# Designing a minibinder against endoribonuclease YbeY

The target is endoribonuclease YbeY from Actinomycetota.

Target sequence: MTVQIIDEQGSPVDHGLLGRLAGGVLAGEGYGRNCLVDVTLVPEGQMAEMNFRHRGYRGPTDVLAFPLQVMEPGDGVAGGGESGPPLHLGDIVIAPDYVTRQAARVGTRLSEEMGLMVVHGVLHLLGYRHDSDSEAEVMEQRERRHLAREGLKRR

Starting binder sequence: MKSLSLEEIEEKLEEVLKGGLDPKEYVKKINELFEYLPVYRKFNRKNFSLEKYIELLSLLKAMKEIYIKNEDDDTDDELEKLFEKFVKLVEE

Every structure and binding outcome described here is a computational prediction, not a measurement.

## 1. F34Q and L50A

In the starting baseline, binder Phe34 rests against target Leu68, and binder Leu50 against target Thr40, Met50 and Val93. With F34Q and L50A, predicted affinity falls. The binder can no longer be placed reliably. Both changes remove hydrophobic surface, so either could be responsible.

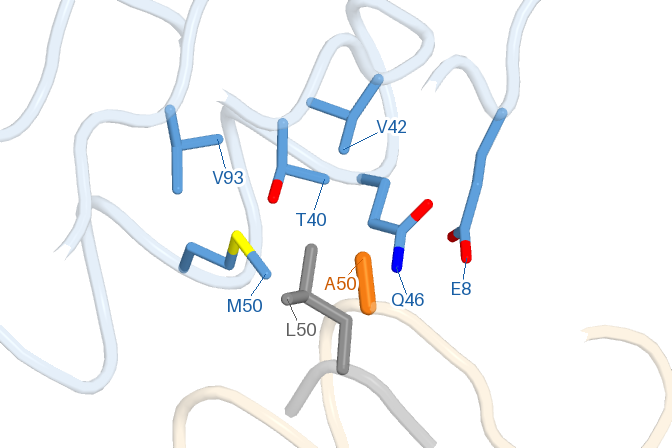
L50A, with the old side chain in gray, the new one in orange and target residues, including Thr40, Met50 and Val93, in blue. In every panel, a dashed line is a polar contact in that particular model; only those that persist from model to model count as bonds in the text.

## 2. E35Y and I54W

Binder Glu35 grazes target Pro85, while binder Ile54 lies against target Phe66 and Asp91. Introducing both aromatics weakens the modelled interaction, again leaving no trustworthy arrangement. Tryptophan may be too bulky for its site, but the pair cannot be separated.

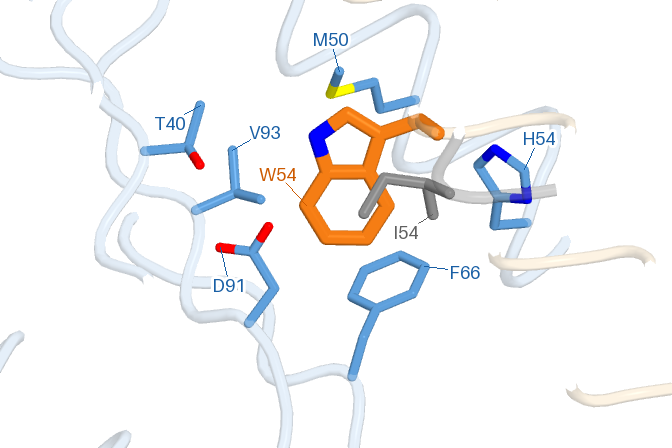
I54W near target Phe66, Asp91 and Val93.

## 3. E35L

This variant changes only binder Glu35, at the edge of target Pro85. Predicted affinity rises sharply, and E35L enters the baseline.

Leu35 meets target Pro86. Binder Asn31 gains a hydrogen bond to target Gln69 and contact with Leu87, while binder Lys64 bonds to the backbone of target Leu68. A nonpolar side chain probably suits this proline-containing loop better than a carboxylate, which is costly to strip of water.

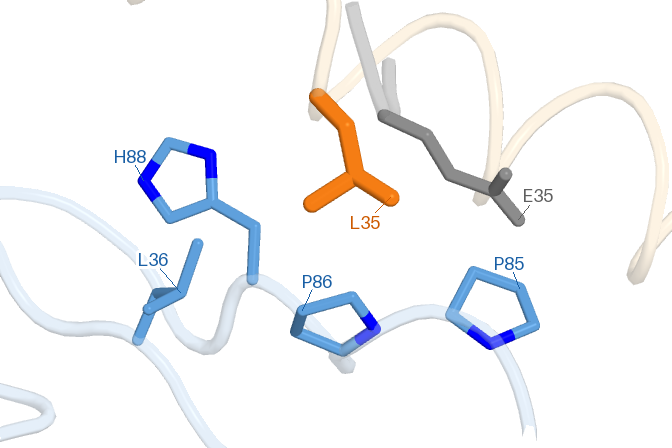
E35L beside target Pro85 and Pro86.

## 4. L57E

Binder Leu57 sits against target Leu68. Glutamate here makes the modelled interaction much weaker. Glu57 still reaches Leu68 but brings negative charge close to target Asp91, and binder Phe34 loses a backbone hydrogen bond to target His88. Repulsion and partial burial of a charge are the likely costs.

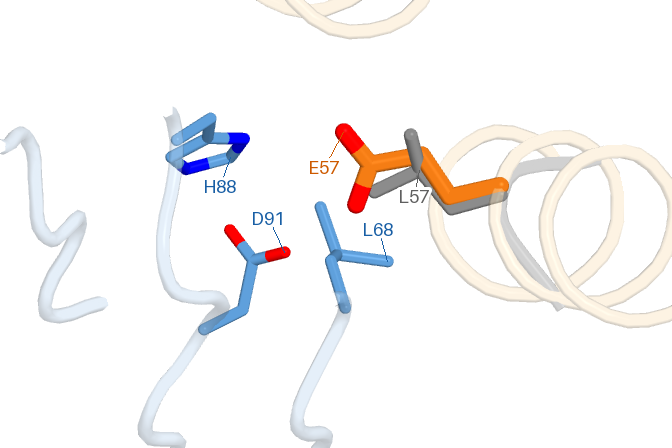
L57E with target Leu68, His88 and Asp91.

## 5. K64T

Binder Lys64 hydrogen-bonds to target Gln69 and the Leu68 backbone. K64T brings a large fall in predicted affinity. Threonine, presumably too short, makes no lasting contact, and binder Lys61 also loses its bond to the backbone of target Pro67. This suggests that the lysines help hold the target loop.

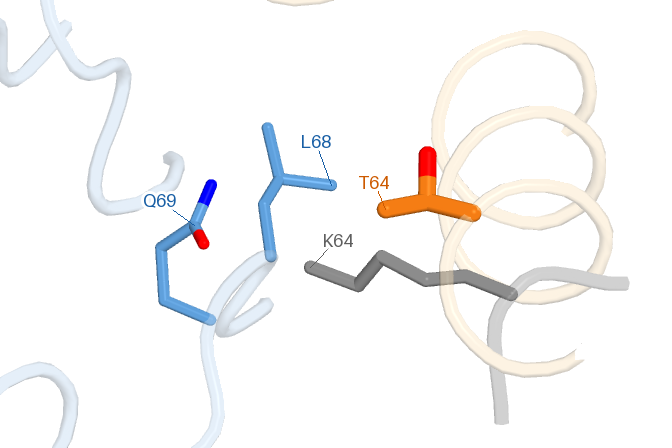
K64T with target Leu68 and Gln69.

## 6. E51L and K61M

Binder Glu51 hydrogen-bonds to target Gln46 and touches Met50, but lies near the like-charged Glu49. Binder Lys61 bonds to the backbone of target Pro67 and leans on Pro67 and Leu68. Together, E51L and K61M weaken the modelled interaction substantially.

Leu51 contacts target Glu49 and Met50, and Met61 contacts target Leu68, Gln69 and Val70. Binder Ile54 and Leu57 shift their packing, and binder Asn31 lets go of target Gln69 and Leu87. The added nonpolar contact may not repay the lost hydrogen bonds.

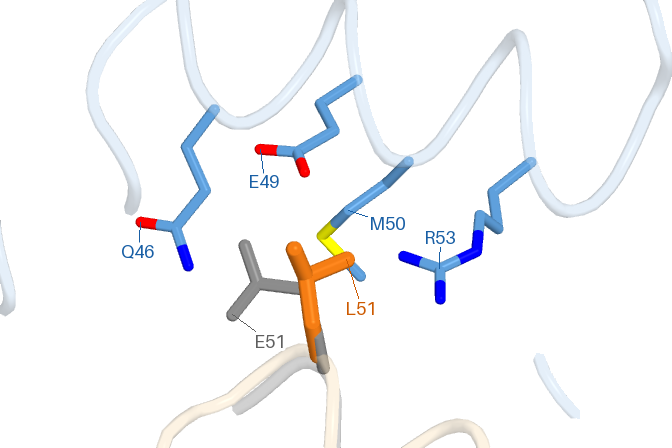
E51L among target Gln46, Glu49, Met50 and Arg53.

## 7. E51D and Y53F

Binder Glu51 bonds to target Gln46, and binder Tyr53 both touches and hydrogen-bonds to target Asp91. With these two conservative changes, predicted affinity falls.

Asp51 trades Gln46 and Met50 for a salt bridge to target Arg53 and a hydrogen bond to target His54. Phe53 stays beside Asp91 but lacks the hydroxyl needed to bond with it. Either change could account for the decline.

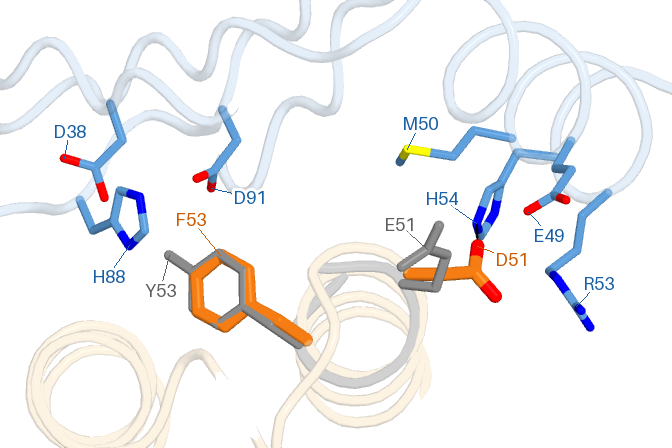
E51D and Y53F with target Met50, Arg53, His54 and Asp91.

## 8. L35A

Binder Leu35 contacts target Pro86. Trimming it to alanine leaves predicted affinity about the same, and the baseline keeps leucine. Ala35 still reaches Pro86, with some contacts gained and lost elsewhere. The benefit of E35L therefore probably owes more to removing glutamate than to leucine's bulk.

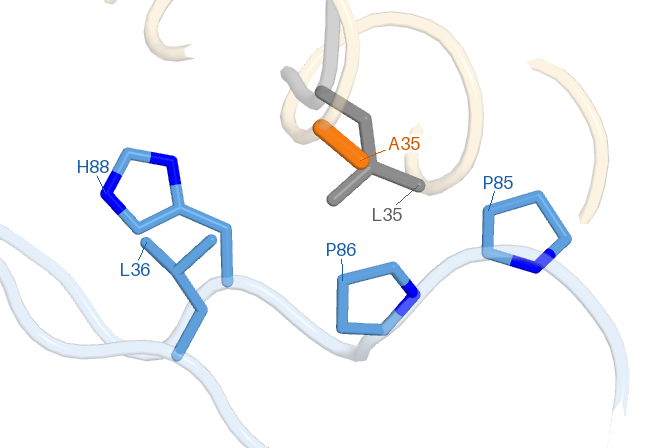
L35A beside target Pro85 and Pro86.

## 9. R45Y

Binder Arg45, in a loop, rests on target Ile6. The modelled interaction gets weaker with R45Y. Tyr45 finds no stable partner, although binder Tyr53 gains a hydrogen bond to target Asp38. Losing the Ile6 contact and a positive charge near target Glu8 may matter in this baseline.

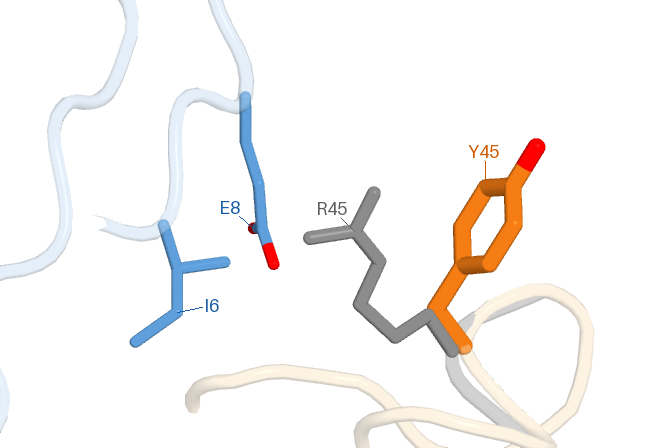
R45Y with target Ile6 and Glu8.

## 10. P38R and S58Q

Binder Pro38 only brushes target Asp38 and His88, and binder Ser58 has no persistent contact. Predicted affinity rises with P38R and S58Q, and both join E35L in the baseline.

Arg38 forms a salt bridge with target Asp38 and lies along Leu36 and His88. Gln58 lightly touches target Phe66, Pro67 and Leu68. The gain comes even though binder Tyr53 leaves target Asp91 and binder Phe34 loses its backbone bond to target His88. The salt bridge is a plausible contributor, but neither change is tested alone.

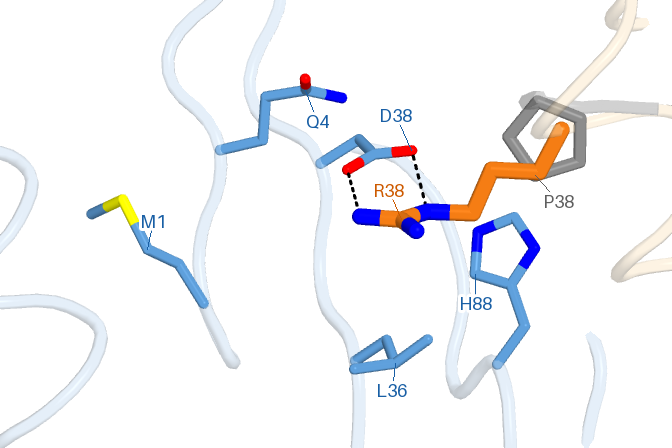
P38R with target Leu36, Asp38 and His88.

## 11. F34L

Binder Phe34 covers target Leu68. With leucine in its place, the modelled interaction holds steady and the baseline stays. Leu34 keeps that contact, while binder Gln58 settles against target Phe66. An aromatic ring appears unnecessary here.

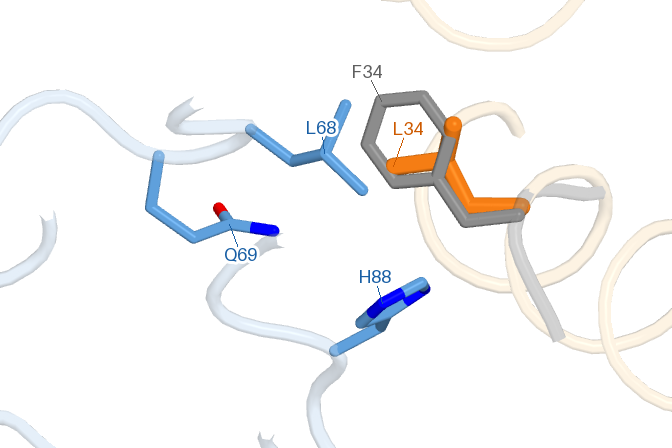
F34L near target Leu68, Gln69 and His88.

## 12. L59I and E65K

Binder Leu59 makes no regular contact, and binder Glu65 just skims target Val70. Predicted affinity hardly moves after L59I and E65K, which are not kept. Neither new residue engages the target, probably explaining why even a charge reversal passes unnoticed.

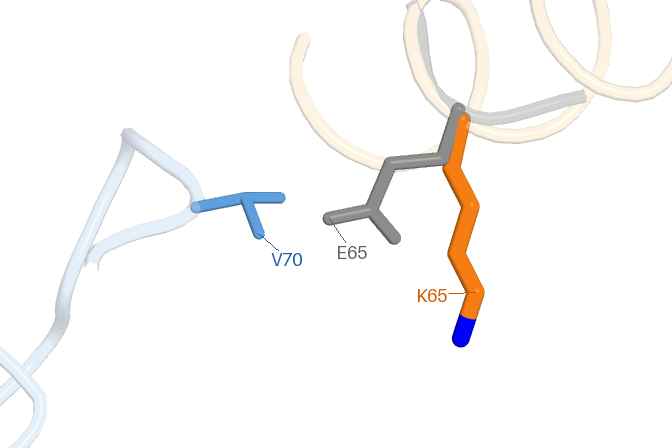
E65K near target Val70.

## 13. L50F

Binder Leu50 occupies the patch formed by target Thr40, Met50 and Val93. Enlarging it leaves the modelled interaction essentially unchanged, so leucine stays. Phe50 also reaches target Val42, and binder Arg41 gains contact with target Ile6 and a hydrogen bond to Thr40. The patch evidently has room for a ring, but the contacts do not explain the lack of benefit.

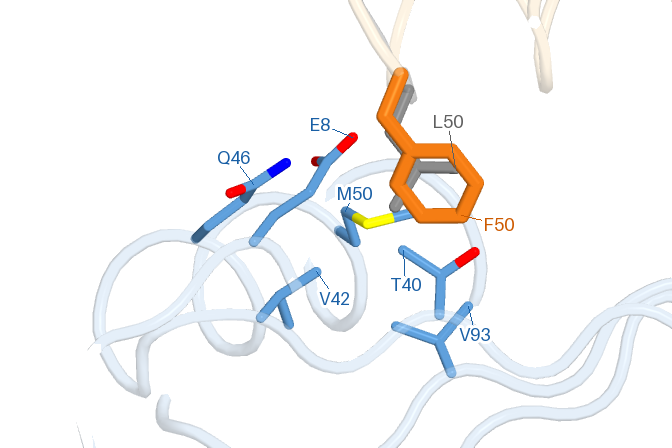
L50F with target Thr40, Val42, Met50 and Val93.

## 14. V27A

Binder Val27 has no sustained contact with the target. V27A makes no appreciable difference to predicted affinity and is not adopted. Alanine has no partner either, as expected away from the interface.

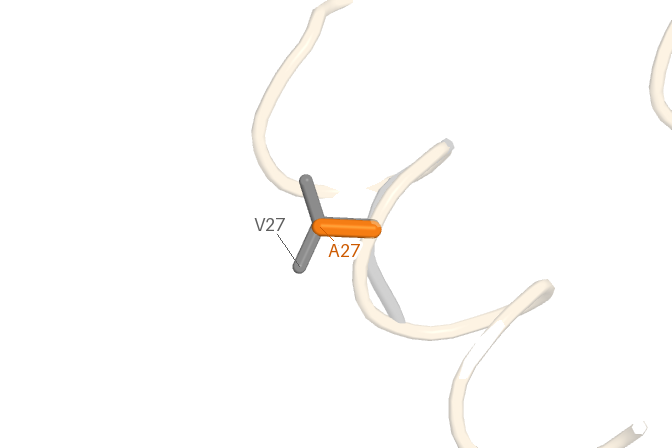
V27A, with no target residue close enough to be drawn.

## 15. R38K and R45Y

Binder Arg38 pairs with target Asp38 and touches Leu36 and His88. Binder Arg45 touches target Ile6 and now forms a salt bridge with Glu8. After R38K and R45Y, the modelled interaction is about as strong as before, and the baseline stands.

Lys38 preserves the salt bridge, while Tyr45 again disengages. Binder Arg41 picks up target Ile6 and Thr40, which may compensate. Given variant 9, the cost of losing Arg45 seems to depend on the surrounding sequence.

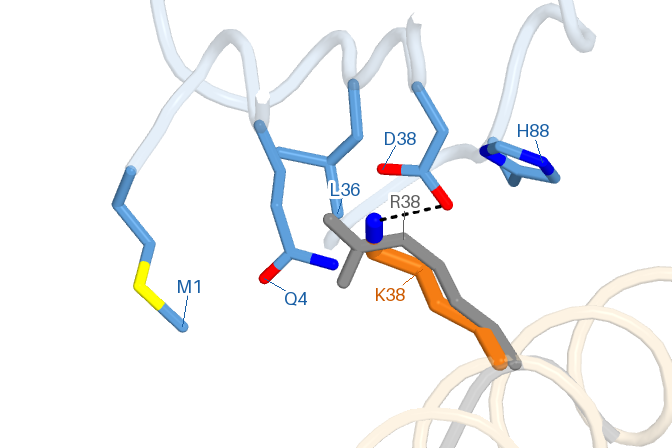
R38K with target Leu36, Asp38 and His88.

## 16. L50F and D74E

Binder Leu50 contacts target Thr40, Met50 and Val93, whereas binder Asp74 has no steady partner. Predicted affinity stays level with L50F and D74E, and neither is retained. Phe50 again adds target Val42, and Glu74 remains out of contact, consistent with variant 13.

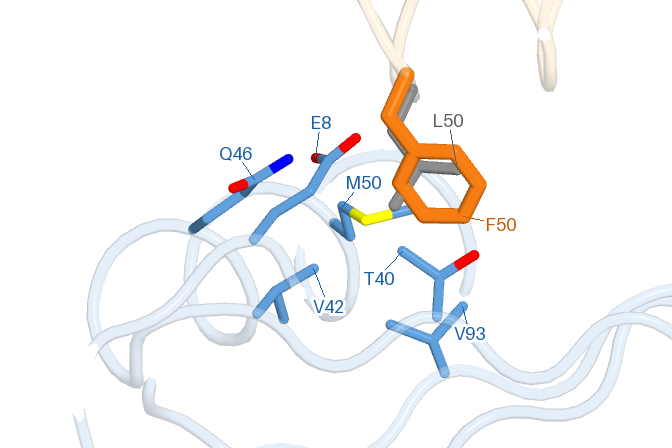
L50F among target Thr40, Val42, Met50 and Val93.

## 17. E51I

Binder Glu51 bonds to target Gln46 and touches Met50, close to Glu49. E51I produces no clear shift in the modelled interaction, so glutamate remains. Ile51 contacts target Gln46, Glu49, Met50 and Arg53. Broader packing and relief of charge repulsion may offset the missing hydrogen bond.

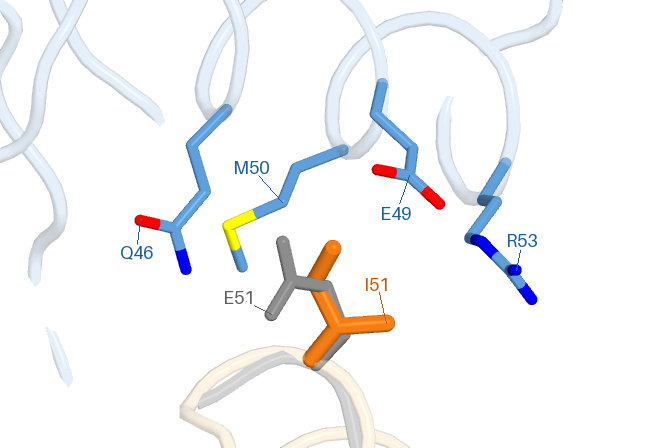
E51I with target Gln46, Glu49, Met50 and Arg53.

## 18. K61M

Binder Lys61 bonds to the backbone of target Pro67 and touches Pro67 and Leu68. With K61M alone, predicted affinity is little changed, and lysine stays. Met61 lies against target Leu68 and Gln69, perhaps replacing the bond with packing. The large loss in variant 6 could thus reflect Leu51 itself, the combination or the earlier baseline.

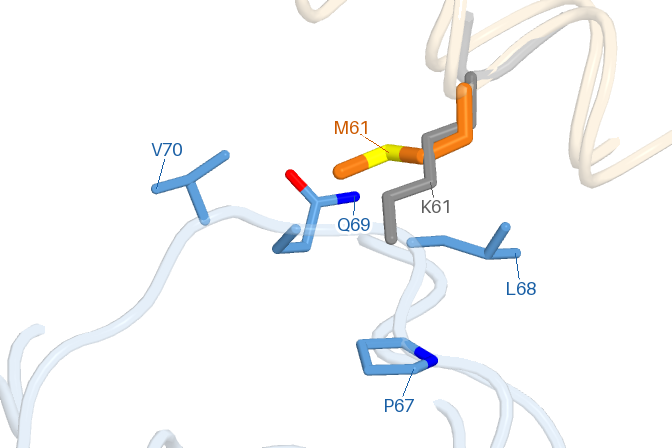
K61M beside target Pro67, Leu68 and Gln69.

## What the predictions favor against YbeY

The best design is variant 10, carrying E35L, P38R and S58Q. Its interface is modelled with confidence, and its predicted affinity is far above that of the start.

Final binder sequence: MKSLSLEEIEEKLEEVLKGGLDPKEYVKKINELFLYLRVYRKFNRKNFSLEKYIELLQLLKAMKEIYIKNEDDDTDDELEKLFEKFVKLVEE

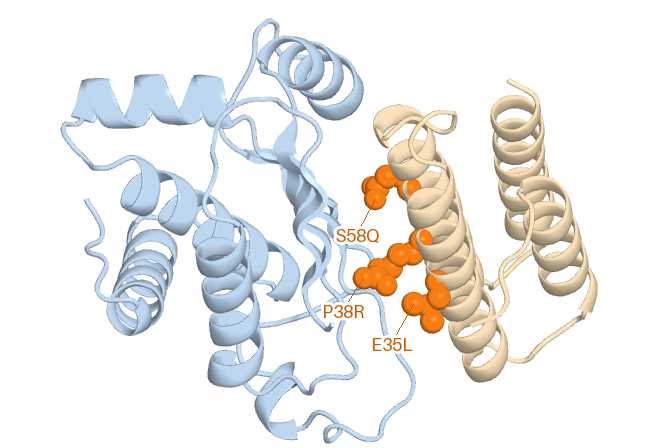
The final complex, with the target in pale blue, the binder in pale orange and side chains that differ from the start as orange spheres.

The predictions favor a hydrophobic center. Binder Phe34 and Leu57 cover target Leu68, binder Ile54 meets target Phe66, and binder Leu50 fills the patch around target Thr40, Met50 and Val93. Leucine or phenylalanine serves at binder positions 34 and 50. At position 35, facing target Pro86, leucine or alanine is preferred to glutamate.

Around that center, they favor long, positive side chains: binder Lys64 reaching target Gln69 and the Leu68 backbone, arginine or lysine at binder position 38 opposite target Asp38, and binder Arg41 and Arg45 near target Glu8. Binder Asn31 adds a hydrogen bond to target Gln69. Binder positions 51 and 61 individually tolerate isoleucine and methionine, respectively.

The clearest things to avoid are negative charge at binder position 57, near target Asp91, and shortening Lys64 to threonine. Replacing Arg45 calls for caution, and the pairs F34Q with L50A, E35Y with I54W, E51L with K61M, and E51D with Y53F all lower predicted affinity in the baselines where they are tried.